# Binder substitutions against phosphoserine phosphatase 1

The target is phosphoserine phosphatase 1 from Bacillota.

Target sequence: MIINLIRHGKTKGNSQKRYIGRTDEPLCEAGISELNNICYPPCDVLAVSPMKRCIMTADIIYPHMEMIICPELTEIDFGSFEGKNYIELSGNADYQKWIDSGGTLPFPGGEDLTSFKNRSIDGFMKLYSELPKNCKLSLIVHGGTIMSLMEHFSFPASSYYDNQCGNGHGFIVDFDGKNMRRTGEI

Starting binder sequence: MSEKEKIGLEELQEAMEKPLEYVLEELIEVIEEAMEYAEEEGDTALYQALKKSKTIAQVWLMIVRGRPD

Every structure and every change in binding described here is computed, not measured: the outcomes reflect how favorably a structure prediction model judges each variant's interface.

## Ile63Lys

Ile63Lys likely disfavors complex formation, and by a large margin. Residue 63 sits in the binder's second helix, where the isoleucine of the starting design rests against the target's Tyr86. With lysine there, the model no longer settles on a reliable placement of the binder, so there are no new contacts to read. A likely reason is that lysine brings a positive charge to a spot where a greasy side chain had been lying against an aromatic ring. The mutant is set aside, and the starting design remains the best design so far.

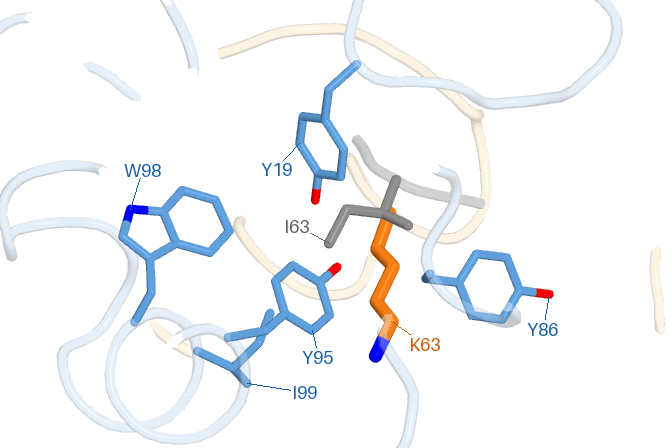
Close-up of Ile63Lys, with the old side chain in gray, the new one in orange and target residues Tyr19, Tyr86, Tyr95, Trp98 and Ile99 in blue. Throughout, dashed lines are the polar contacts of just the one model drawn; the text goes by what most predictions agree on, which may be fewer bonds.

## Gln58Asn and Arg67Lys

Relative to the best design so far, Gln58Asn and Arg67Lys together are predicted to weaken the association with the target. Gln58 lies in the second helix. It touches the target's Tyr161, hydrogen-bonds to Asp162, and its backbone bonds to Gln164. Asn58, one carbon shorter, is modelled keeping all of these. Arg67 is in the loop that ends the binder, against the target's Arg7, Cys165 and Gly166, and Lys67 touches the same residues.

The visible loss is at a neighbor: the binder's Thr55 no longer reaches Tyr161. That is a modest change, and the contacts do not fully explain the drop or show which substitution is behind it. Neither is carried forward.

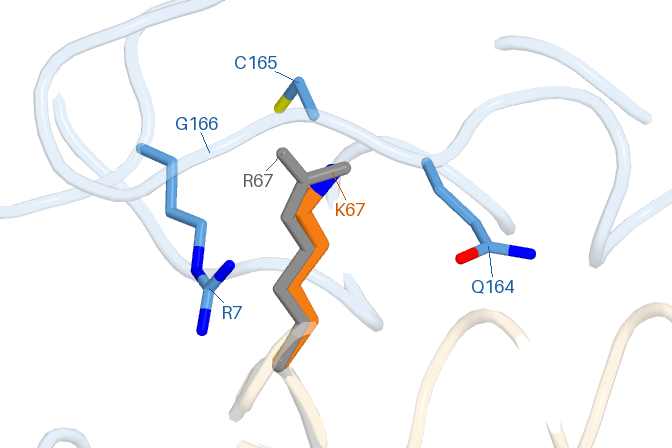
Close-up of Arg67Lys with target residues Arg7, Gln164, Cys165 and Gly166.

## Val59Tyr, Trp60Ala, Met62Leu and Ile63Trp

The grip of the mutant carrying Val59Tyr, Trp60Ala, Met62Leu and Ile63Trp is predicted to be much looser than before. These neighbors in the second helix make up much of its contact with the target. Val59 lies against Trp98, Gly102 and Tyr161; Trp60 against Tyr86 and Ile99; Met62 against Tyr161 and Gln164, with a backbone hydrogen bond to Gln164; and Ile63 against Tyr86.

After the change, the model finds no dependable way to dock the binder. The set swaps large side chains for small ones and small for large, which may spoil the fit along the helix. With everything changed at once, no single substitution can be blamed. All four are dropped.

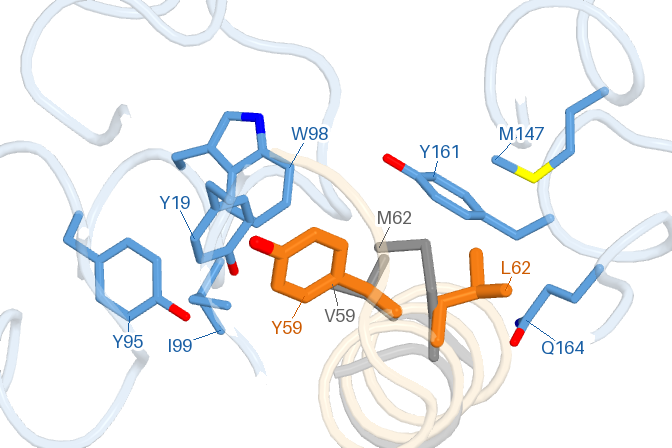
Close-up of Val59Tyr and Met62Leu, with the variant laid onto the earlier design's pose, and target residues Tyr19, Tyr95, Trp98, Ile99, Met147, Tyr161 and Gln164.

## Pro68Val

Pro68Val likely favors complex formation. Residue 68 is in the binder's closing loop, where the proline sits against the target's Tyr19. Valine keeps that contact and adds a hydrogen bond between its own backbone and the backbone of the target's Ile20. Proline lacks the backbone hydrogen that other residues carry, so valine probably gives this stretch more freedom to pair with the target. Val68 is carried forward into the new best design so far.

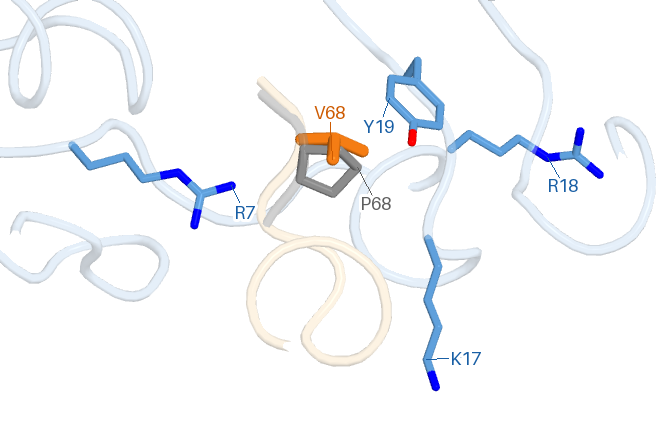
Close-up of Pro68Val with target residues Arg7, Lys17, Arg18 and Tyr19.

## Val64Pro

Relative to the best design so far, Val64Pro is predicted to weaken the association with the target severely. Val64 is near the end of the second helix, and its recorded link to the target runs through its backbone, which hydrogen-bonds to Lys17. With proline in place, the binder's position on the target can no longer be modelled with confidence. Proline generally fits poorly inside a helix, so the likely damage is to the helix itself as well as to this bond. Val64 stays.

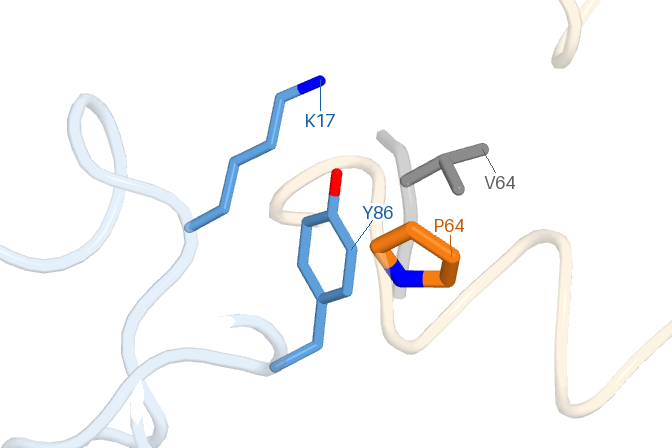
Close-up of Val64Pro with target residues Lys17 and Tyr86.

## Arg67Tyr and Asp69Gly

The grip of the Arg67Tyr and Asp69Gly mutant is predicted to be tighter than before. Both residues are in the closing loop. Arg67 touches the target's Arg7, Cys165 and Gly166, but places its positive charge close to that of Arg7. Tyr67 covers the same residues without the charge.

Asp69 has more to lose. It forms salt bridges with the target's Arg7 and Arg53, hydrogen-bonds to His8 and Asn14, touches His8 and Ile20, and shares a backbone-to-backbone bond with Gly143, though its negative charge also lies near Glu75. Gly69 gives up most of this and keeps to backbone hydrogen bonds with Arg7 and His8. Elsewhere, the binder's Val59 now touches Gly102.

One reading is that removing like charges from both positions outweighs the lost salt bridges. Since the substitutions came together, their shares cannot be separated. Tyr67 and Gly69 join Val68 in the new best design so far.

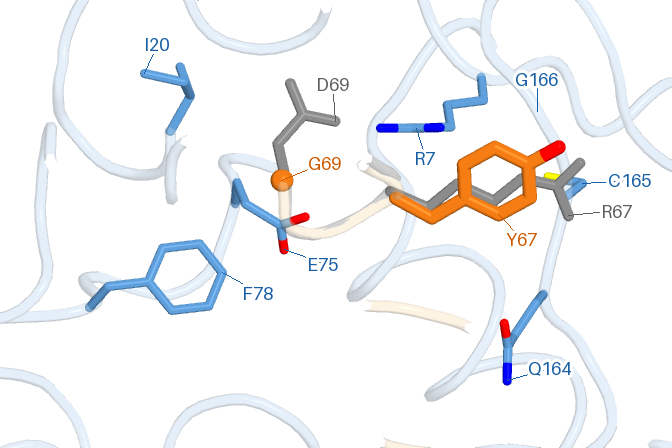
Close-up of Arg67Tyr and Asp69Gly with target residues Arg7, Ile20, Glu75, Phe78, Gln164, Cys165 and Gly166.

## Val59Ile

Val59Ile likely leaves complex formation unaffected. Val59, in the second helix, lies against the target's Trp98, Gly102 and Tyr161, and Ile59 is modelled against the same three. The two side chains are both greasy and differ by a single carbon, which fits the flat result. Val59 remains in the best design so far.

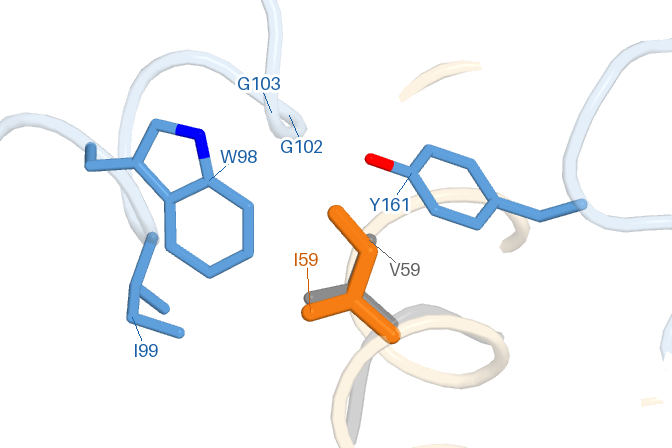
Close-up of Val59Ile with target residues Trp98, Ile99, Gly102, Gly103 and Tyr161.

## Val23Ile and Val68Ile

Relative to the best design so far, Val23Ile and Val68Ile together are not predicted to alter the association with the target. Residue 23 is in the first helix and has no lasting contact with the target as either valine or isoleucine.

Residue 68 does change its surroundings. Val68 touches Tyr19 and pairs through its backbone with Ile20. Ile68 keeps Tyr19, reaches Phe78 as well, and moves its backbone hydrogen bond to Asn14. The binder's Gly69 also gains a backbone-to-backbone bond with Gly143. The extra greasy contact and the lost Ile20 pairing may roughly cancel. Neither substitution is kept.

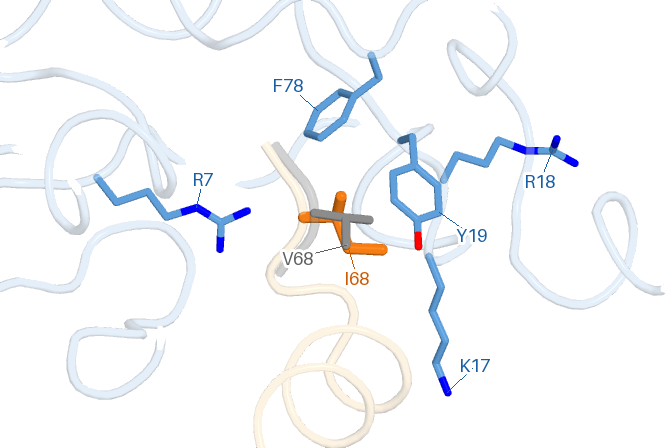
Close-up of Val68Ile with target residues Arg7, Lys17, Arg18, Tyr19 and Phe78.

## Gly66Asn, Tyr67Glu, Val68Ala and Gly69Lys

The grip of the mutant with Gly66Asn, Tyr67Glu, Val68Ala and Gly69Lys is predicted to be far looser than before. This rewrites the whole closing loop. Gly66 only grazes the target's Arg7, Asn14 and Lys17, and Asn66 settles against Lys17.

The rest of the loop comes away. Glu67 no longer holds Arg7, Cys165 and Gly166, Ala68 loses both Tyr19 and the Ile20 backbone bond, and Lys69 loses its backbone bonds to Arg7 and His8. Alanine's small side chain offers little to hold Tyr19, and that may contribute, but the combination does not show which change matters most. The earlier loop is retained.

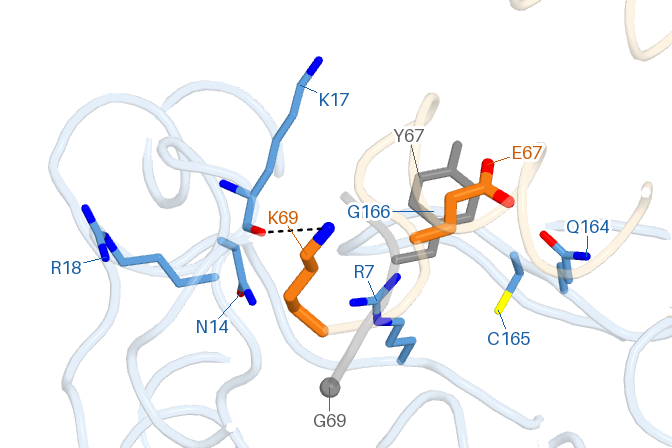
Close-up of Tyr67Glu and Gly69Lys with target residues Arg7, Asn14, Lys17, Arg18, Gln164, Cys165 and Gly166.

## Lys52Gln, Ile63Leu, Gly66Leu and Tyr67Phe

Lys52Gln, Ile63Leu, Gly66Leu and Tyr67Phe together likely disfavor complex formation, strongly so. Before the change, Lys52 in the second helix makes only slight contact with the target's Asp100 and Ser101, Ile63 lies against Tyr86, Gly66 skims Arg7, Asn14 and Lys17, and Tyr67 covers Arg7, Cys165 and Gly166.

In the mutant, the model offers no trustworthy pose, so the fate of these contacts is unknown. Gly66Leu puts a bulky side chain where there was none, which could crowd the loop, but that is only one candidate among the four. None is carried forward.

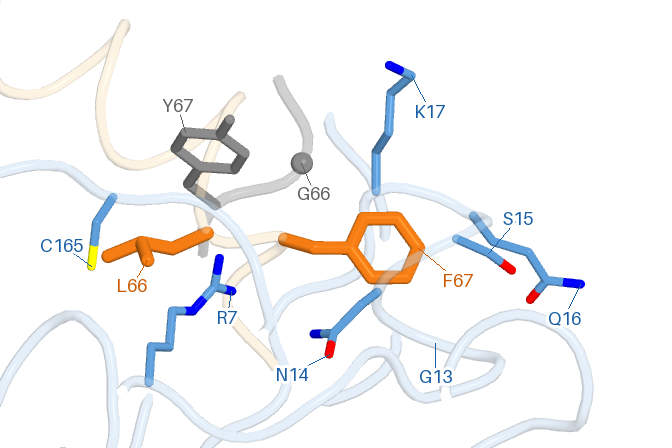
Close-up of Gly66Leu and Tyr67Phe, with the variant laid onto the earlier design's pose, and target residues Arg7, Gly13, Asn14, Ser15, Gln16, Lys17 and Cys165.

## Tyr67Glu and Val68Pro

Relative to the best design so far, Tyr67Glu and Val68Pro together are predicted to weaken the association with the target. Glu67 stays against the target's Arg7 and Gly166 and its side chain hydrogen-bonds to the backbone of Gly166, but it lets go of Cys165. Pro68 still touches Tyr19 while losing the backbone pairing with Ile20.

The lost pairing is a plausible part of the cost, since proline has no backbone hydrogen to offer. How much comes from the glutamate is unclear. Tyr67 and Val68 both stay.

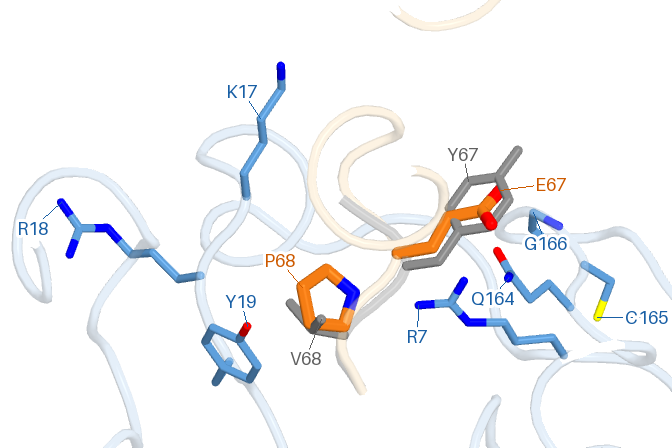
Close-up of Tyr67Glu and Val68Pro with target residues Arg7, Lys17, Arg18, Tyr19, Gln164, Cys165 and Gly166.

## Lys52Glu and Ile63Leu

The grip of the Lys52Glu and Ile63Leu mutant is predicted to be much looser than before. Lys52 grazes the target's Asp100 and Ser101, whereas Glu52 has no lasting contact. Leu63 leaves Tyr86 and lies against Lys17 instead, and the binder as a whole takes up a different pose.

Swapping a positive charge for a negative one beside Asp100 probably invites repulsion. Still, the leucine came along with it, so the shift cannot be pinned on either. Lys52 and Ile63 are kept.

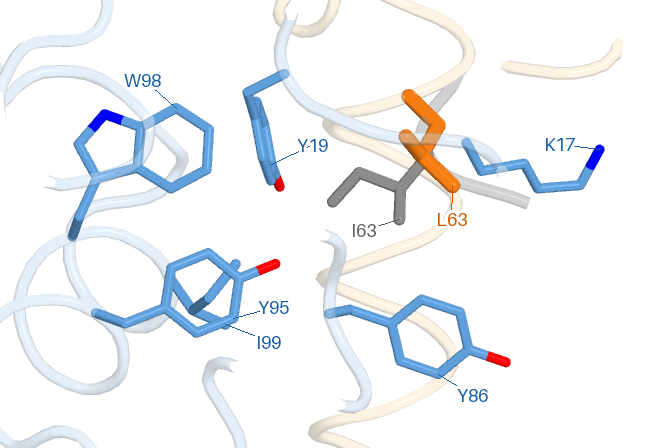
Close-up of Ile63Leu with target residues Lys17, Tyr19, Tyr86, Tyr95, Trp98 and Ile99.

## Ser53Ala

Ser53Ala likely leaves complex formation unaffected. Residue 53 is in the second helix but has no steady contact with the target, either as serine or as alanine. The one difference is in the closing loop, where Gly69 loses its backbone hydrogen bond to the target's His8. A small change at a position that does not touch the target would be expected to matter little. Ser53 stays in the best design so far.

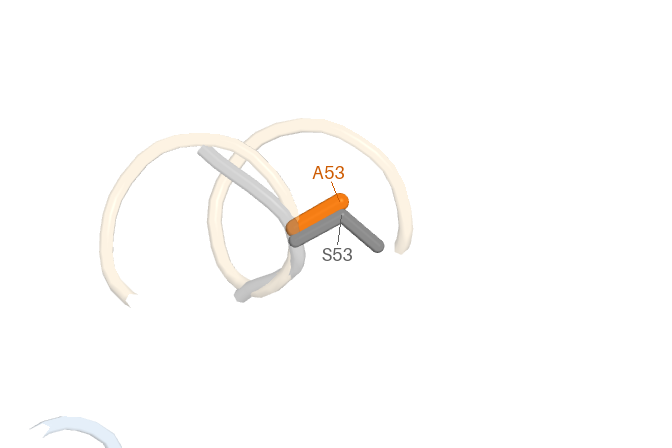
Close-up of Ser53Ala, with no target residue close enough to be drawn.

## Val59Ile and Arg65Lys

Relative to the best design so far, Val59Ile and Arg65Lys together are not predicted to alter the association with the target. Ile59 again lies against Trp98, Gly102 and Tyr161, just as Val59 does. Arg65, near the end of the second helix, only brushes the target's Gln164, and Lys65 loses even that. Both residues at 65 are positively charged and the contact was marginal, which may be why little changes. Neither substitution is adopted.

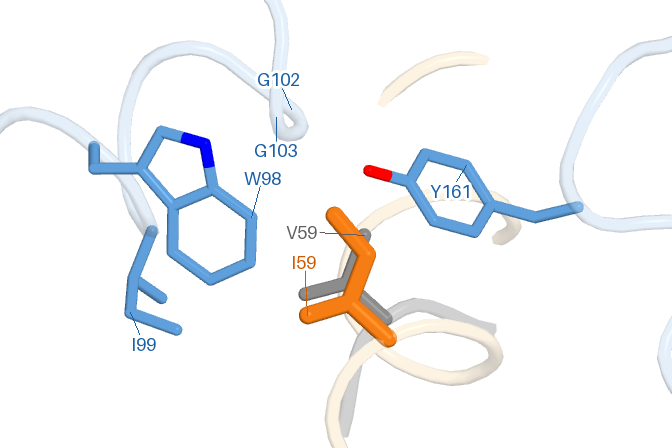
Close-up of Val59Ile with target residues Trp98, Ile99, Gly102, Gly103 and Tyr161.

## Val68Ile

The grip of the Val68Ile mutant is predicted to be no tighter or looser than before. Tested alone, Ile68 again touches the target's Tyr19 and Phe78 and bonds through its backbone to Asn14, in place of Val68's pairing with Ile20. Next to it, Gly69 trades its backbone bond to His8 for one with Gly143. These look like even exchanges between two similar greasy side chains. Val68 remains.

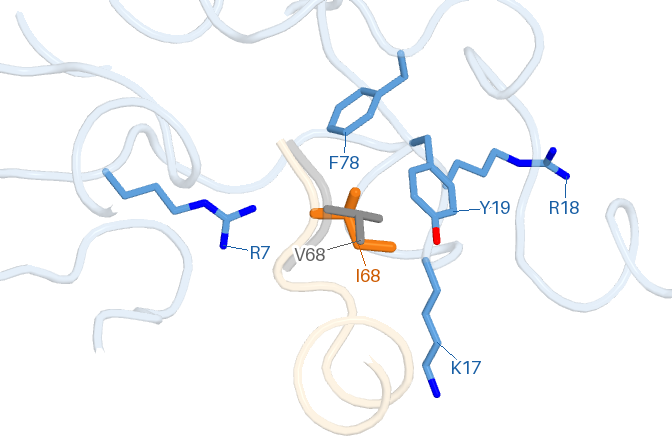
Close-up of Val68Ile with target residues Arg7, Lys17, Arg18, Tyr19 and Phe78.

## Pro19Ala, Val59Ile, Met62Gln and Val68Ile

Pro19Ala, Val59Ile, Met62Gln and Val68Ile together likely favor complex formation. Residue 19, in the first helix, has no steady contact with the target before or after. Ile59 keeps Val59's contacts with Trp98, Gly102 and Tyr161. Gln62 keeps those of Met62: Tyr161, Gln164 and the backbone bond to Gln164. Ile68 touches Tyr19 and Phe78, and its backbone now bonds to both Arg7 and Asn14.

Nearby, the side chain of the binder's Lys52 gains a hydrogen bond to the backbone of Asp100, while Gly69 gains its backbone pairing with Gly143 and loses the bond to His8.

Val59Ile and Val68Ile are each predicted to be neutral alone, so the gain may come from Pro19Ala, from Met62Gln or from the combination. The contacts do not settle it. All four substitutions are carried forward.

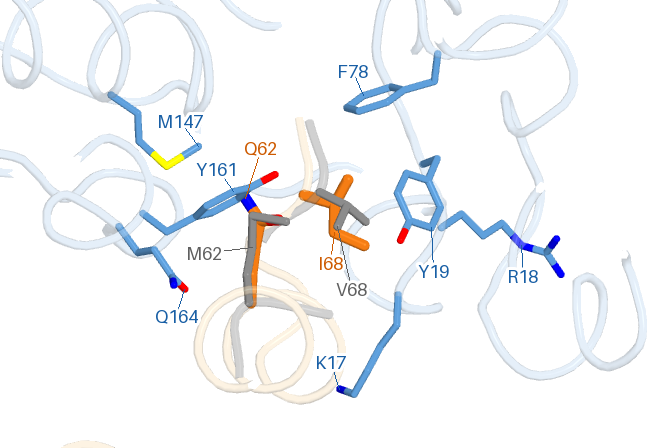
Close-up of Met62Gln and Val68Ile with target residues Lys17, Arg18, Tyr19, Phe78, Met147, Tyr161 and Gln164.

## The best design overall

This last mutant is the best design overall, and its predicted binding is far better than that of the starting design. It differs from the start by Pro19Ala, Val59Ile, Met62Gln, Arg67Tyr, Pro68Ile and Asp69Gly.

Final binder sequence: MSEKEKIGLEELQEAMEKALEYVLEELIEVIEEAMEYAEEEGDTALYQALKKSKTIAQIWLQIVRGYIG

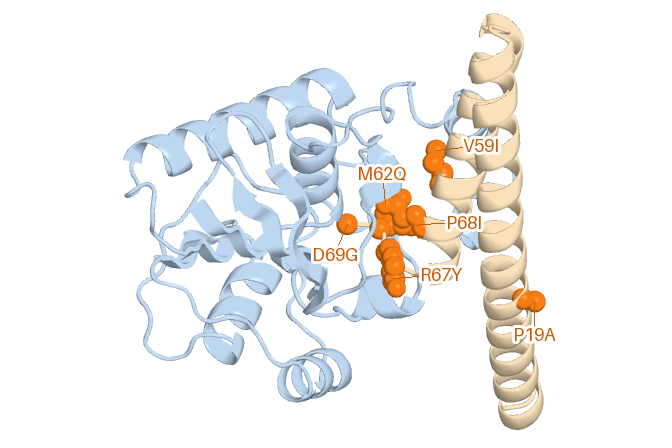
The whole final complex, with the target in pale blue, the binder in pale orange and the side chains that differ from the start as orange spheres.

## What this target wants from a binder

The predictions favor a binder that lays its second helix along the target's aromatic residues and tucks an uncharged loop in beside them. At position 59, a mid-sized greasy side chain suits Trp98, Gly102 and Tyr161, and valine and isoleucine serve equally well. Trp60 lies against Tyr86 and Ile99; the one mutant that removed it fared far worse, though with other changes alongside.

Position 63, facing Tyr86, is best left as isoleucine. Lysine alone is predicted to be very damaging, and the mutants with leucine or tryptophan also fell sharply, though never in isolation. Position 62 accepts glutamine in the best design, with its contacts unchanged. Position 64 should keep a residue at home in a helix, and proline is to be avoided.

Polar side chains have a place at the helix's edge. Gln58 and Lys54 both engage Asp162, and Lys52 suits the surroundings of Asp100 by charge, while the mutant with glutamate there did badly in company with Ile63Leu.

In the loop, position 68 favors valine or isoleucine against Tyr19, with a backbone free to bond to the target; proline is the weaker choice. Tyrosine at 67 and glycine at 69 are favored as a pair over arginine and aspartate, even at the cost of salt bridges. Glutamate at 67 appeared only in weaker mutants, always with other changes. The broad lesson is to match greasy side chains to the aromatic patch, let the loop bond through its backbone, and be wary of placing charge beside like charge.